# Binder substitutions at the surface of a bacterial S4 domain

Target, a bacterial RNA-binding S4 domain-containing protein: MAKVFQLAREDIRLDALLKEAGIASSGGEAKHLIQSGQVRVDGAVELRRSTRLGPGMTVRVGPHELRLAGPPASPTP

Starting minibinder, 85 residues: SPARERIDEIVDEIREIFRKYGRNPDPEALADAVAEALRKRGLPKLVDQVKDAIENLAKQGASFDEILEAIRVILEDYFEDEEEQ

Folding the sequences together gives this model.
């Protein structure tokens, strides 16, 4: 079951996402998860920890599935 | 650059190791062979990360090319940090 992760900005680095979502406890753990092929972005293995992710993308790591949601839309006047 | 040439040499050696194992290698045996190659090249710090990458990706059904790409990414990240020191 996917959790929605609310982005505070337009994008986020993959390693930062894993830390902010609580999946990795440190940058080193995030690097290890990514570089050992345990992370998928939109169904494909992602190996680069600096890849930027934005709204609408899905990240899967083991039992965790995150769907990224963008910041609230600009307010109407 | 000297780092890229070294990375290319390491990847080429690992590719030859993969060729010896054929299409359906035991992931642990493959990981051990690659680990030994890394140790001989003075890269013991990379052994655990590369072994985990080989074993995890092989369990997922990754091709040799996908595993080699993962190893290249690991090497690039490692040597990029050294160039910035």
């Amino acid at each position: 079951m996917a959790k929605v992760f609310q982005l505070a900005r337009e994008d986020i680095r993959l390693d930062a996402l894993l830390k902010e979502a609580g999946i990795a406890s440190s940058g080193g753990e995030a690097k290890h998860l990514i570089q050992s092929g345990q992370v998928r972005v939109d169904g494909a293995v992602e190996l680069r920890r600096s890849t930027r992710l934005g709204p609408g993308m899905t990240v899967r790591v083991g039992p965790h599935e995150l769907r990224l949601a963008g910041p609230p839309a600009s307010p109407t006047p | 650059s000297p780092a890229r040439e070294r990375i290319d040499e390491i990847v080429d050696e690992i590719r030859e190791i993969f060729r010896k194992y054929g299409r359906n290698p035991d992931p642990e045996a493959l990981a051990d062979a690659v680990a030994e190659a890394l140790r001989k090249r003075g890269l013991p710090k990379l052994v655990d990360q590369v072994k985990d990458a080989i074993e995890n990706l092989a369990k997922q059904g990754a091709s040799f090319d996908e595993i080699l790409e993962a190893i290249r990414v690991i090497l690039e990240d490692y040597f990029e940090d050294e160039e910035e020191q």

The site comprised the target's helical residues Lys31, His32, Gln35 and Ser36 and its loop residues Gly37, Gln38, Arg40, Val45, Leu47, Arg48 and Arg49. The binder faced it with helices 3 and 4. All structures and effects were computed, by comparing predicted interfaces, and none was measured. Each trial altered the current lead, initially the starting design, and was compared with it.

## Helices 3 and 4 across the site

Trial 1 changed binder Asp77 to Val, and the variant was predicted to come out far behind the current lead. From helix 4, the aspartate had formed salt bridges with target Lys31 and Arg49 and a hydrogen bond with Gln35. The variant could not be placed reliably, probably because valine offered these groups neither charge nor hydrogen bonding.

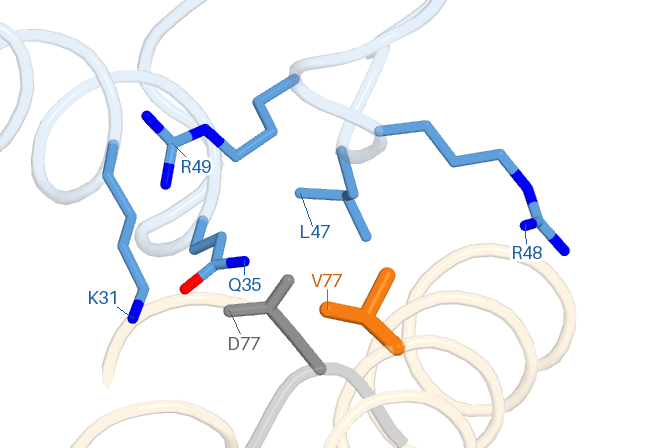
Binder Asp77 to Val near target Lys31, Gln35 and Arg49, with the old side chain gray, the new one orange and target residues blue. Throughout, dashed lines are the polar contacts of just the one model drawn; the discussion ignores those that don't recur across predictions.

Trial 2 evaluated binder Ala53 to Pro, which gave much weaker predicted binding. The alanine, in helix 3, had only grazed target Gln35 and Ser36, yet the variant had no dependable binding mode. Proline lacks a backbone amide hydrogen and may have distorted the helix.

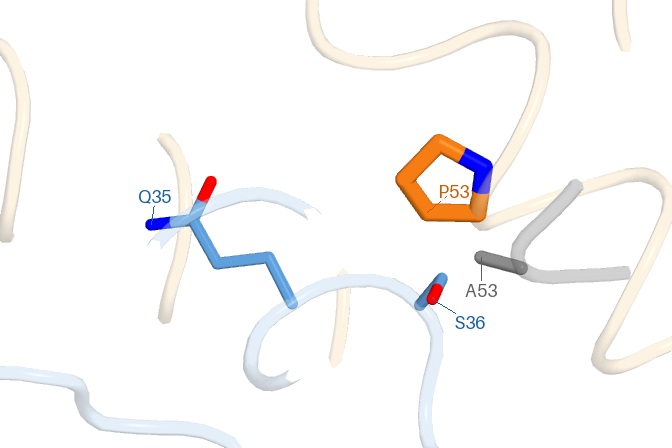
Binder Ala53 to Pro beside target Gln35 and Ser36.

Trial 3 combined binder Gln49 to Glu, Asp52 to Glu, Asn56 to Gln and Glu76 to Asp, and expected affinity decreased sharply. Gln49 and Asp52 had hydrogen-bonded to target His32, Asn56 had brushed Ser36 and Gln38, and Glu76 had paired with Arg48. Although conservative, the substitutions altered the charge or reach of each side chain. The complex became uncertain, and no single cause could be identified.

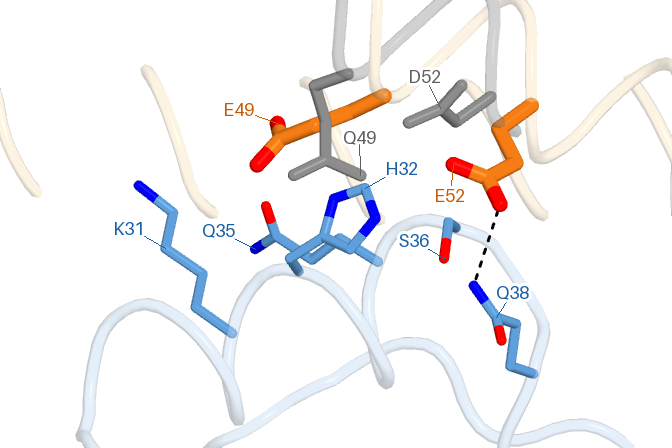
Binder Gln49 to Glu and Asp52 to Glu near target His32 and Gln35.

With binder Val73 to Leu in trial 4, modelled affinity fell steeply. The valine, in helix 4, had rested against target Leu47 and Arg48, whereas the leucine variant found no reliable placement. Both residues are nonpolar, so shape was the likelier cause: leucine branches one carbon farther from the backbone.

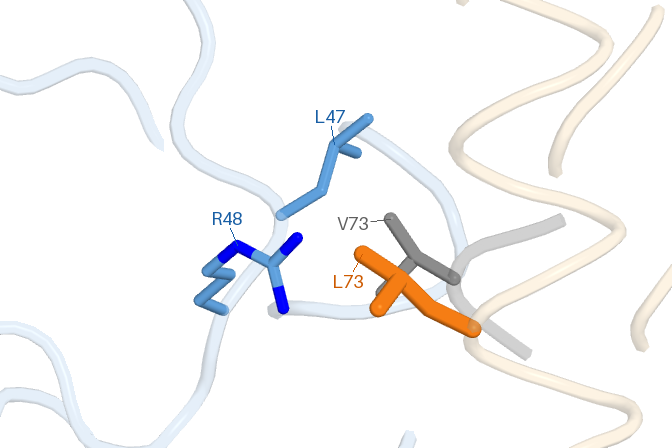
Binder Val73 to Leu facing target Leu47 and Arg48.

Trial 5 made binder Leu57 to Tyr, Ile74 to Val, Glu76 to Ile and Asp77 to Phe, and the target was predicted to be held far more weakly. Leu57 had lain against target Gly37 and Val45, and Ile74 against Gln35. No trustworthy complex emerged. Removing the acids that had paired with Lys31, Arg48 and Arg49 was a plausible cause, although it was not isolated.

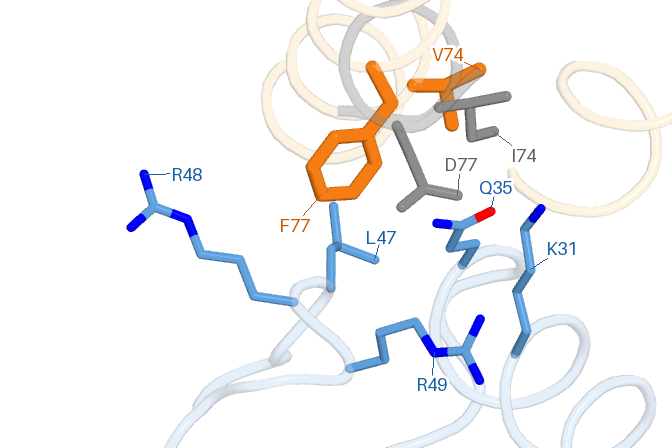
Binder Asp77 to Phe and Ile74 to Val near target Lys31, Gln35 and Arg49.

Trial 6 tested binder Val73 to Ile, which came out ahead of the current lead in the prediction. Isoleucine touched the same target residues as valine, Leu47 and Arg48. It retains valine's branch next to the backbone and adds a carbon, so it may have filled the space more fully in a way that leucine could not. This variant became the current lead.

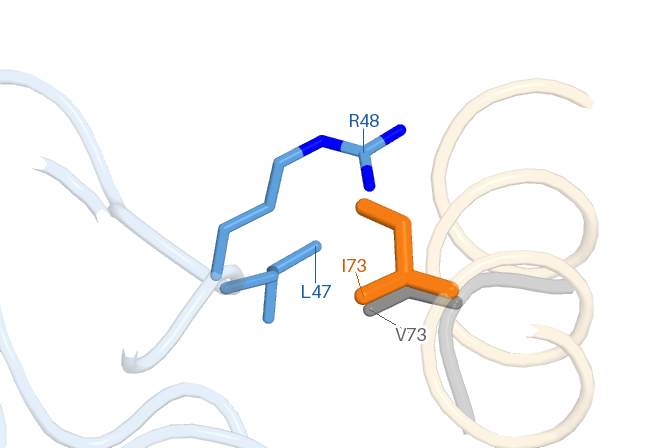
Binder Val73 to Ile facing target Leu47 and Arg48.

Trial 7 evaluated binder Ala53 to Leu, and this design was computed to bind more weakly. Leucine turned a glancing contact with target Ser36 into a firm one. Elsewhere, however, binder Asp52 lost its packing against His32, Leu57 against Gly37 and Ala70 against Leu47. The added bulk may have shifted the binder, and the substitution was not retained.

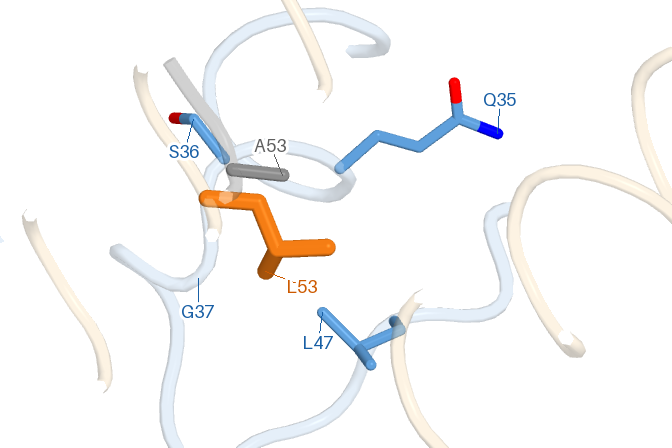
Binder Ala53 to Leu near target Gln35, Ser36, Gly37 and Leu47.

## Polar contacts around Gln35, Ser36 and the arginines

Trial 8 combined binder Glu69 to Phe, Ile74 to Val, Glu76 to Gln and Asp77 to Glu, and predicted affinity decreased greatly. Glu69 and Glu76 had formed salt bridges with target Arg48 in the current lead. Gln76 kept only a hydrogen bond to it, and Phe69 merely skimmed Leu47. Glu77 still reached Gln35 and Arg49 but not Lys31, while Val74 stayed against Gln35. Poorer charge pairing was a reasonable explanation for the group's result.

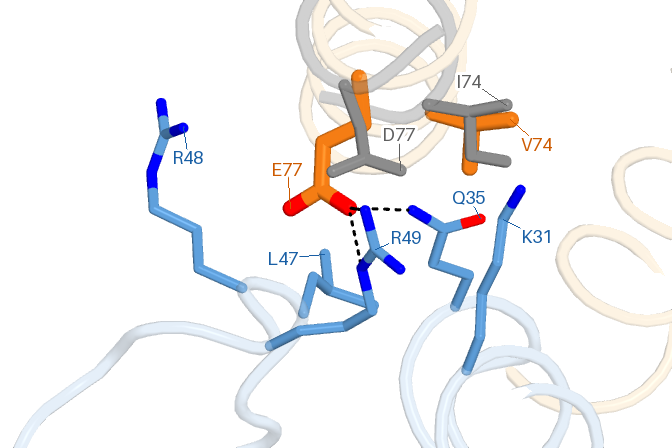
Binder Asp77 to Glu and Ile74 to Val near target Lys31, Gln35 and Arg49.

With binder Ile74 to Glu in trial 9, computed affinity fell a long way. Glutamate still lay against target Gln35, but binder Gln49 lost its contact with that residue, and binder Asp81 lost a salt bridge with Arg49. Despite the basic target residues nearby, this position appeared to suit a nonpolar side chain, perhaps because partly burying a charge is costly.

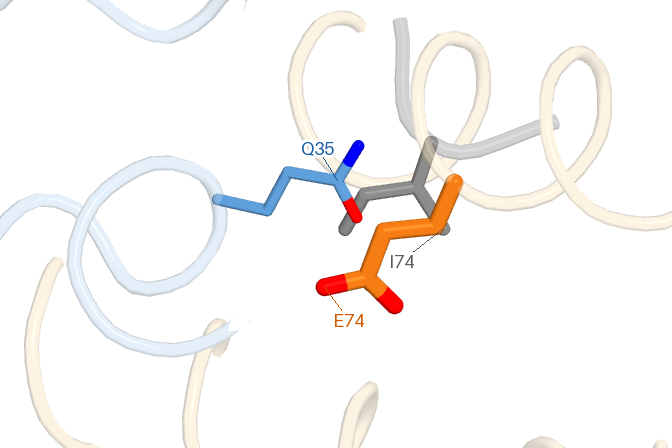
Binder Ile74 to Glu against target Gln35.

Trial 10 changed binder Asn56 to Asp, and the hold on the target was expected to be much weaker. In the current lead, the asparagine had hydrogen-bonded to the backbone of target Ser36. The variant's position could not be established. Aspartate has almost the same shape but cannot donate a hydrogen bond, and its charge would probably be unfavorable beside a backbone carbonyl.

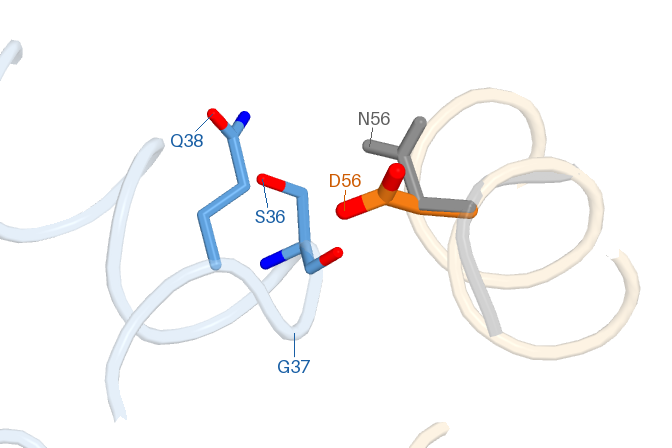
Binder Asn56 to Asp, laid onto the earlier design's pose, near target Ser36, Gly37 and Gln38.

## The Val45 to Leu47 surface and the His32 helix

Trial 11 tested binder Ala62 to Phe, which was predicted to come out about level with the current lead. The alanine, in the loop between helices 3 and 4, had made no consistent contact, whereas phenylalanine reached target Val45. Binder Leu57 meanwhile lost contact with Gly37, and Ala70 with Leu47. The gain and losses may have cancelled, and the current lead was unchanged.

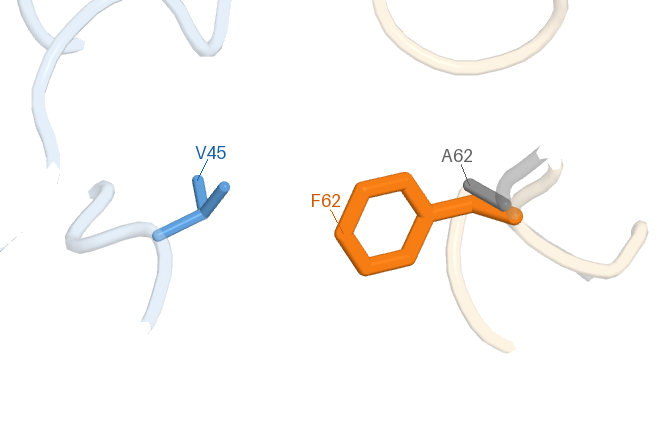
Binder Ala62 to Phe beside target Val45.

Trial 12 evaluated binder Gln49 to Leu, Leu57 to Ile, Ile73 to Thr and Glu76 to Asp, which together gave far weaker modelled binding. Leu49 met target Gln35 and Ser36 but no longer His32, and Ile57 touched Leu47 instead of Gly37. Thr73 kept its neighbors, Leu47 and Arg48, but brought a hydroxyl to them, while the shorter Asp76 lost the salt bridge with Arg48. Binder Ile74 also left Gln35. Any of these changes could have contributed.

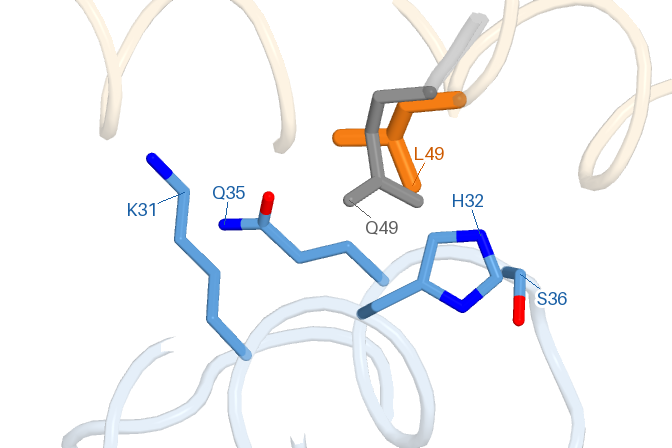
Binder Gln49 to Leu near target Lys31, His32, Gln35 and Ser36.

When binder Gln49 to Val was made in trial 13, predicted affinity increased. Valine gave up the hydrogen bond to target His32 but stayed against His32 and Gln35 and added Ser36. Binder Ala53 also settled against Ser36, although Asp52 lost packing with His32 and Leu57 with Gly37. A compact nonpolar side chain may have let helix 3 sit more snugly on the target helix. This variant became the current lead.

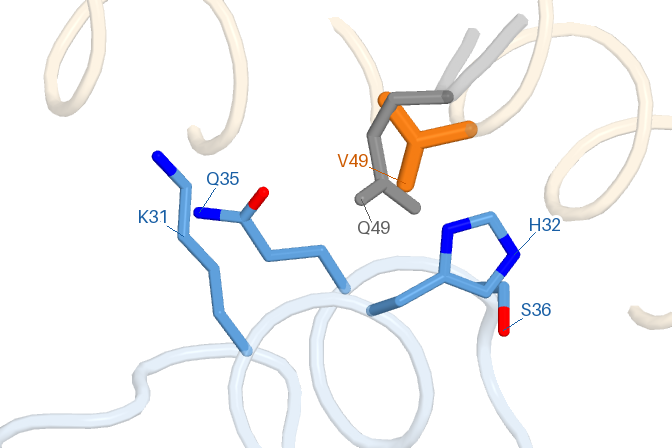
Binder Gln49 to Val near target Lys31, His32, Gln35 and Ser36.

With binder Ala53 to Ser, Asn56 to His, Ile73 to Trp and Ile74 to Gln in trial 14, expected affinity fell heavily. Ala53 and Asn56 had engaged target Ser36, Ile73 had covered Leu47 and Arg48, and Ile74 had met Gln35. The variant yielded no credible arrangement. Larger rings at 56 and 73, or added polarity at 53 and 74, might have spoiled the fit.

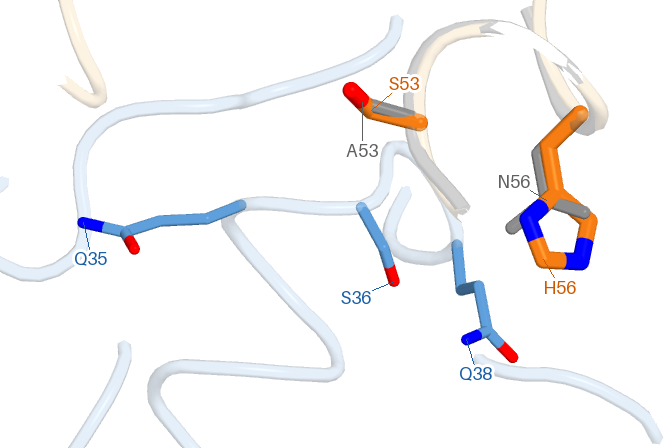
Binder Asn56 to His and Ala53 to Ser, laid onto the earlier design's pose, near target Gln35, Ser36 and Gln38.

## The Arg40 and Arg49 sides of the site

Trial 15 combined binder Ala53 to Leu, Gln60 to Met, Ala62 to Phe and Asp81 to Glu, and the target was predicted to be held more tightly. Leu53 lay against target Ser36 and Phe62 against Val45. The longer Glu81 kept the salt bridge with Arg49 and also reached Lys31. Met60 gave up hydrogen bonds to Arg40 and the Gly37 backbone for light contacts with those residues and Val45, and binder Ala70 left Leu47.

Individually, in an earlier background, Leu53 had been unfavorable and Phe62 neutral. The gain could therefore have come from the other substitutions, from the combination or from the presence of Val49. The whole set was carried into the current lead.

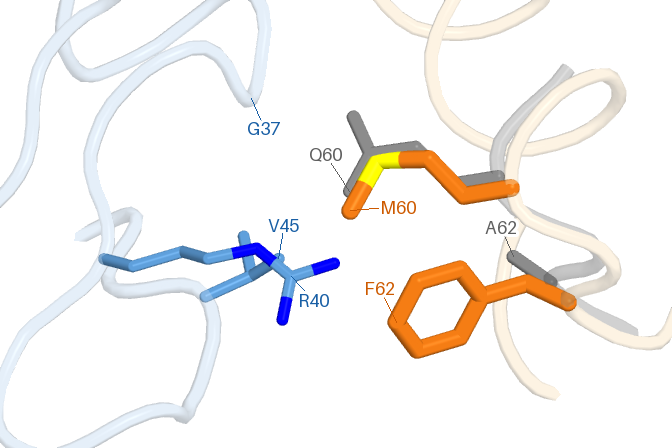
Binder Gln60 to Met and Ala62 to Phe near target Gly37, Arg40 and Val45.

Trial 16 tested binder Asp48 to Ala, Ile73 to His, Glu76 to Lys and Asp77 to Gln, and the variant was computed to come out far behind the current lead. Asp48 and Glu76 had only lightly touched target His32 and Arg48, respectively, but Ile73 had rested on Leu47 and Arg48, and Asp77 had bonded to Gln35 and Arg49. No reliable complex was obtained. Removing acids and adding lysine opposite a basic surface was probably unfavorable, as was a polar ring at 73, but the effects were not separated.

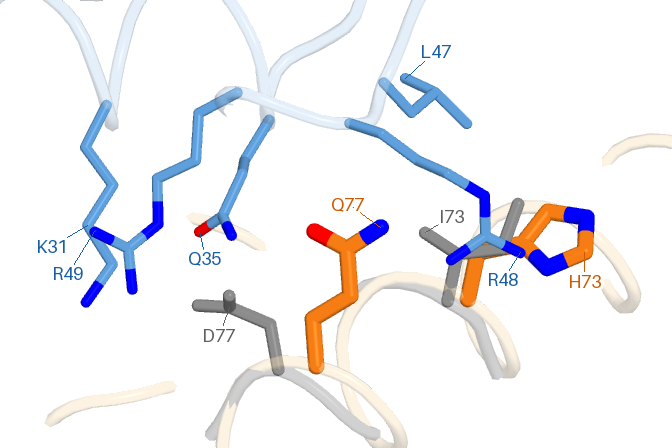
Binder Asp77 to Gln and Ile73 to His, laid onto the earlier design's pose, near target Gln35, Leu47, Arg48 and Arg49.

## What the target wants from a binder

The best design came from trial 15 and carried Val49, Leu53, Met60, Phe62, Ile73 and Glu81. Its interface was modelled with confidence, and its predicted binding was far better than that of the starting design.

Final sequence: SPARERIDEIVDEIREIFRKYGRNPDPEALADAVAEALRKRGLPKLVDVVKDLIENLAKMGFSFDEILEAIRIILEDYFEEEEEQ

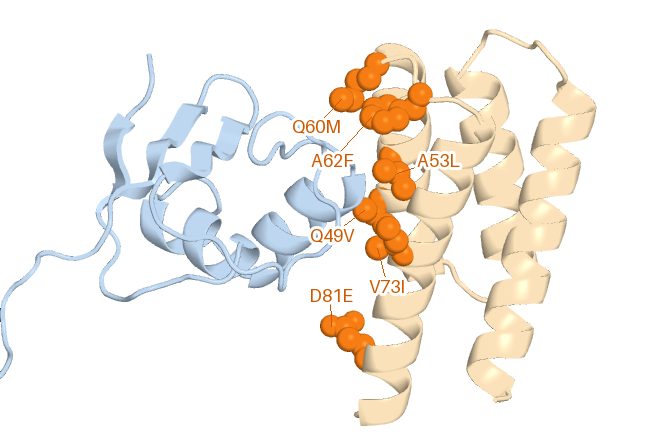
The final complex, with the target pale blue, the binder pale orange and side chains that differ from the start as orange spheres.

The predictions favored nonpolar side chains of particular shapes: binder Val49 against target His32, Gln35 and Ser36, Ile73 against Leu47 and Arg48, and Ile74 against Gln35. They also favored keeping Asn56 at the target's Ser36 backbone and Asp77 beside Gln35 and Arg49. Binder Asp52 supplied a hydrogen bond to target His32 and Glu81 paired with Lys31 and Arg49, although neither position was varied alone. Leu53, Met60, Phe62 and Glu81 were supported only as a set.

The predictions argued against proline at binder position 53, leucine at 73, negative charge at 56 or 74, and replacing the acid at 77 with valine. Overall, they favored a binder that met the target's basic residues with well-placed acids and covered the neighboring surface with closely fitted nonpolar side chains.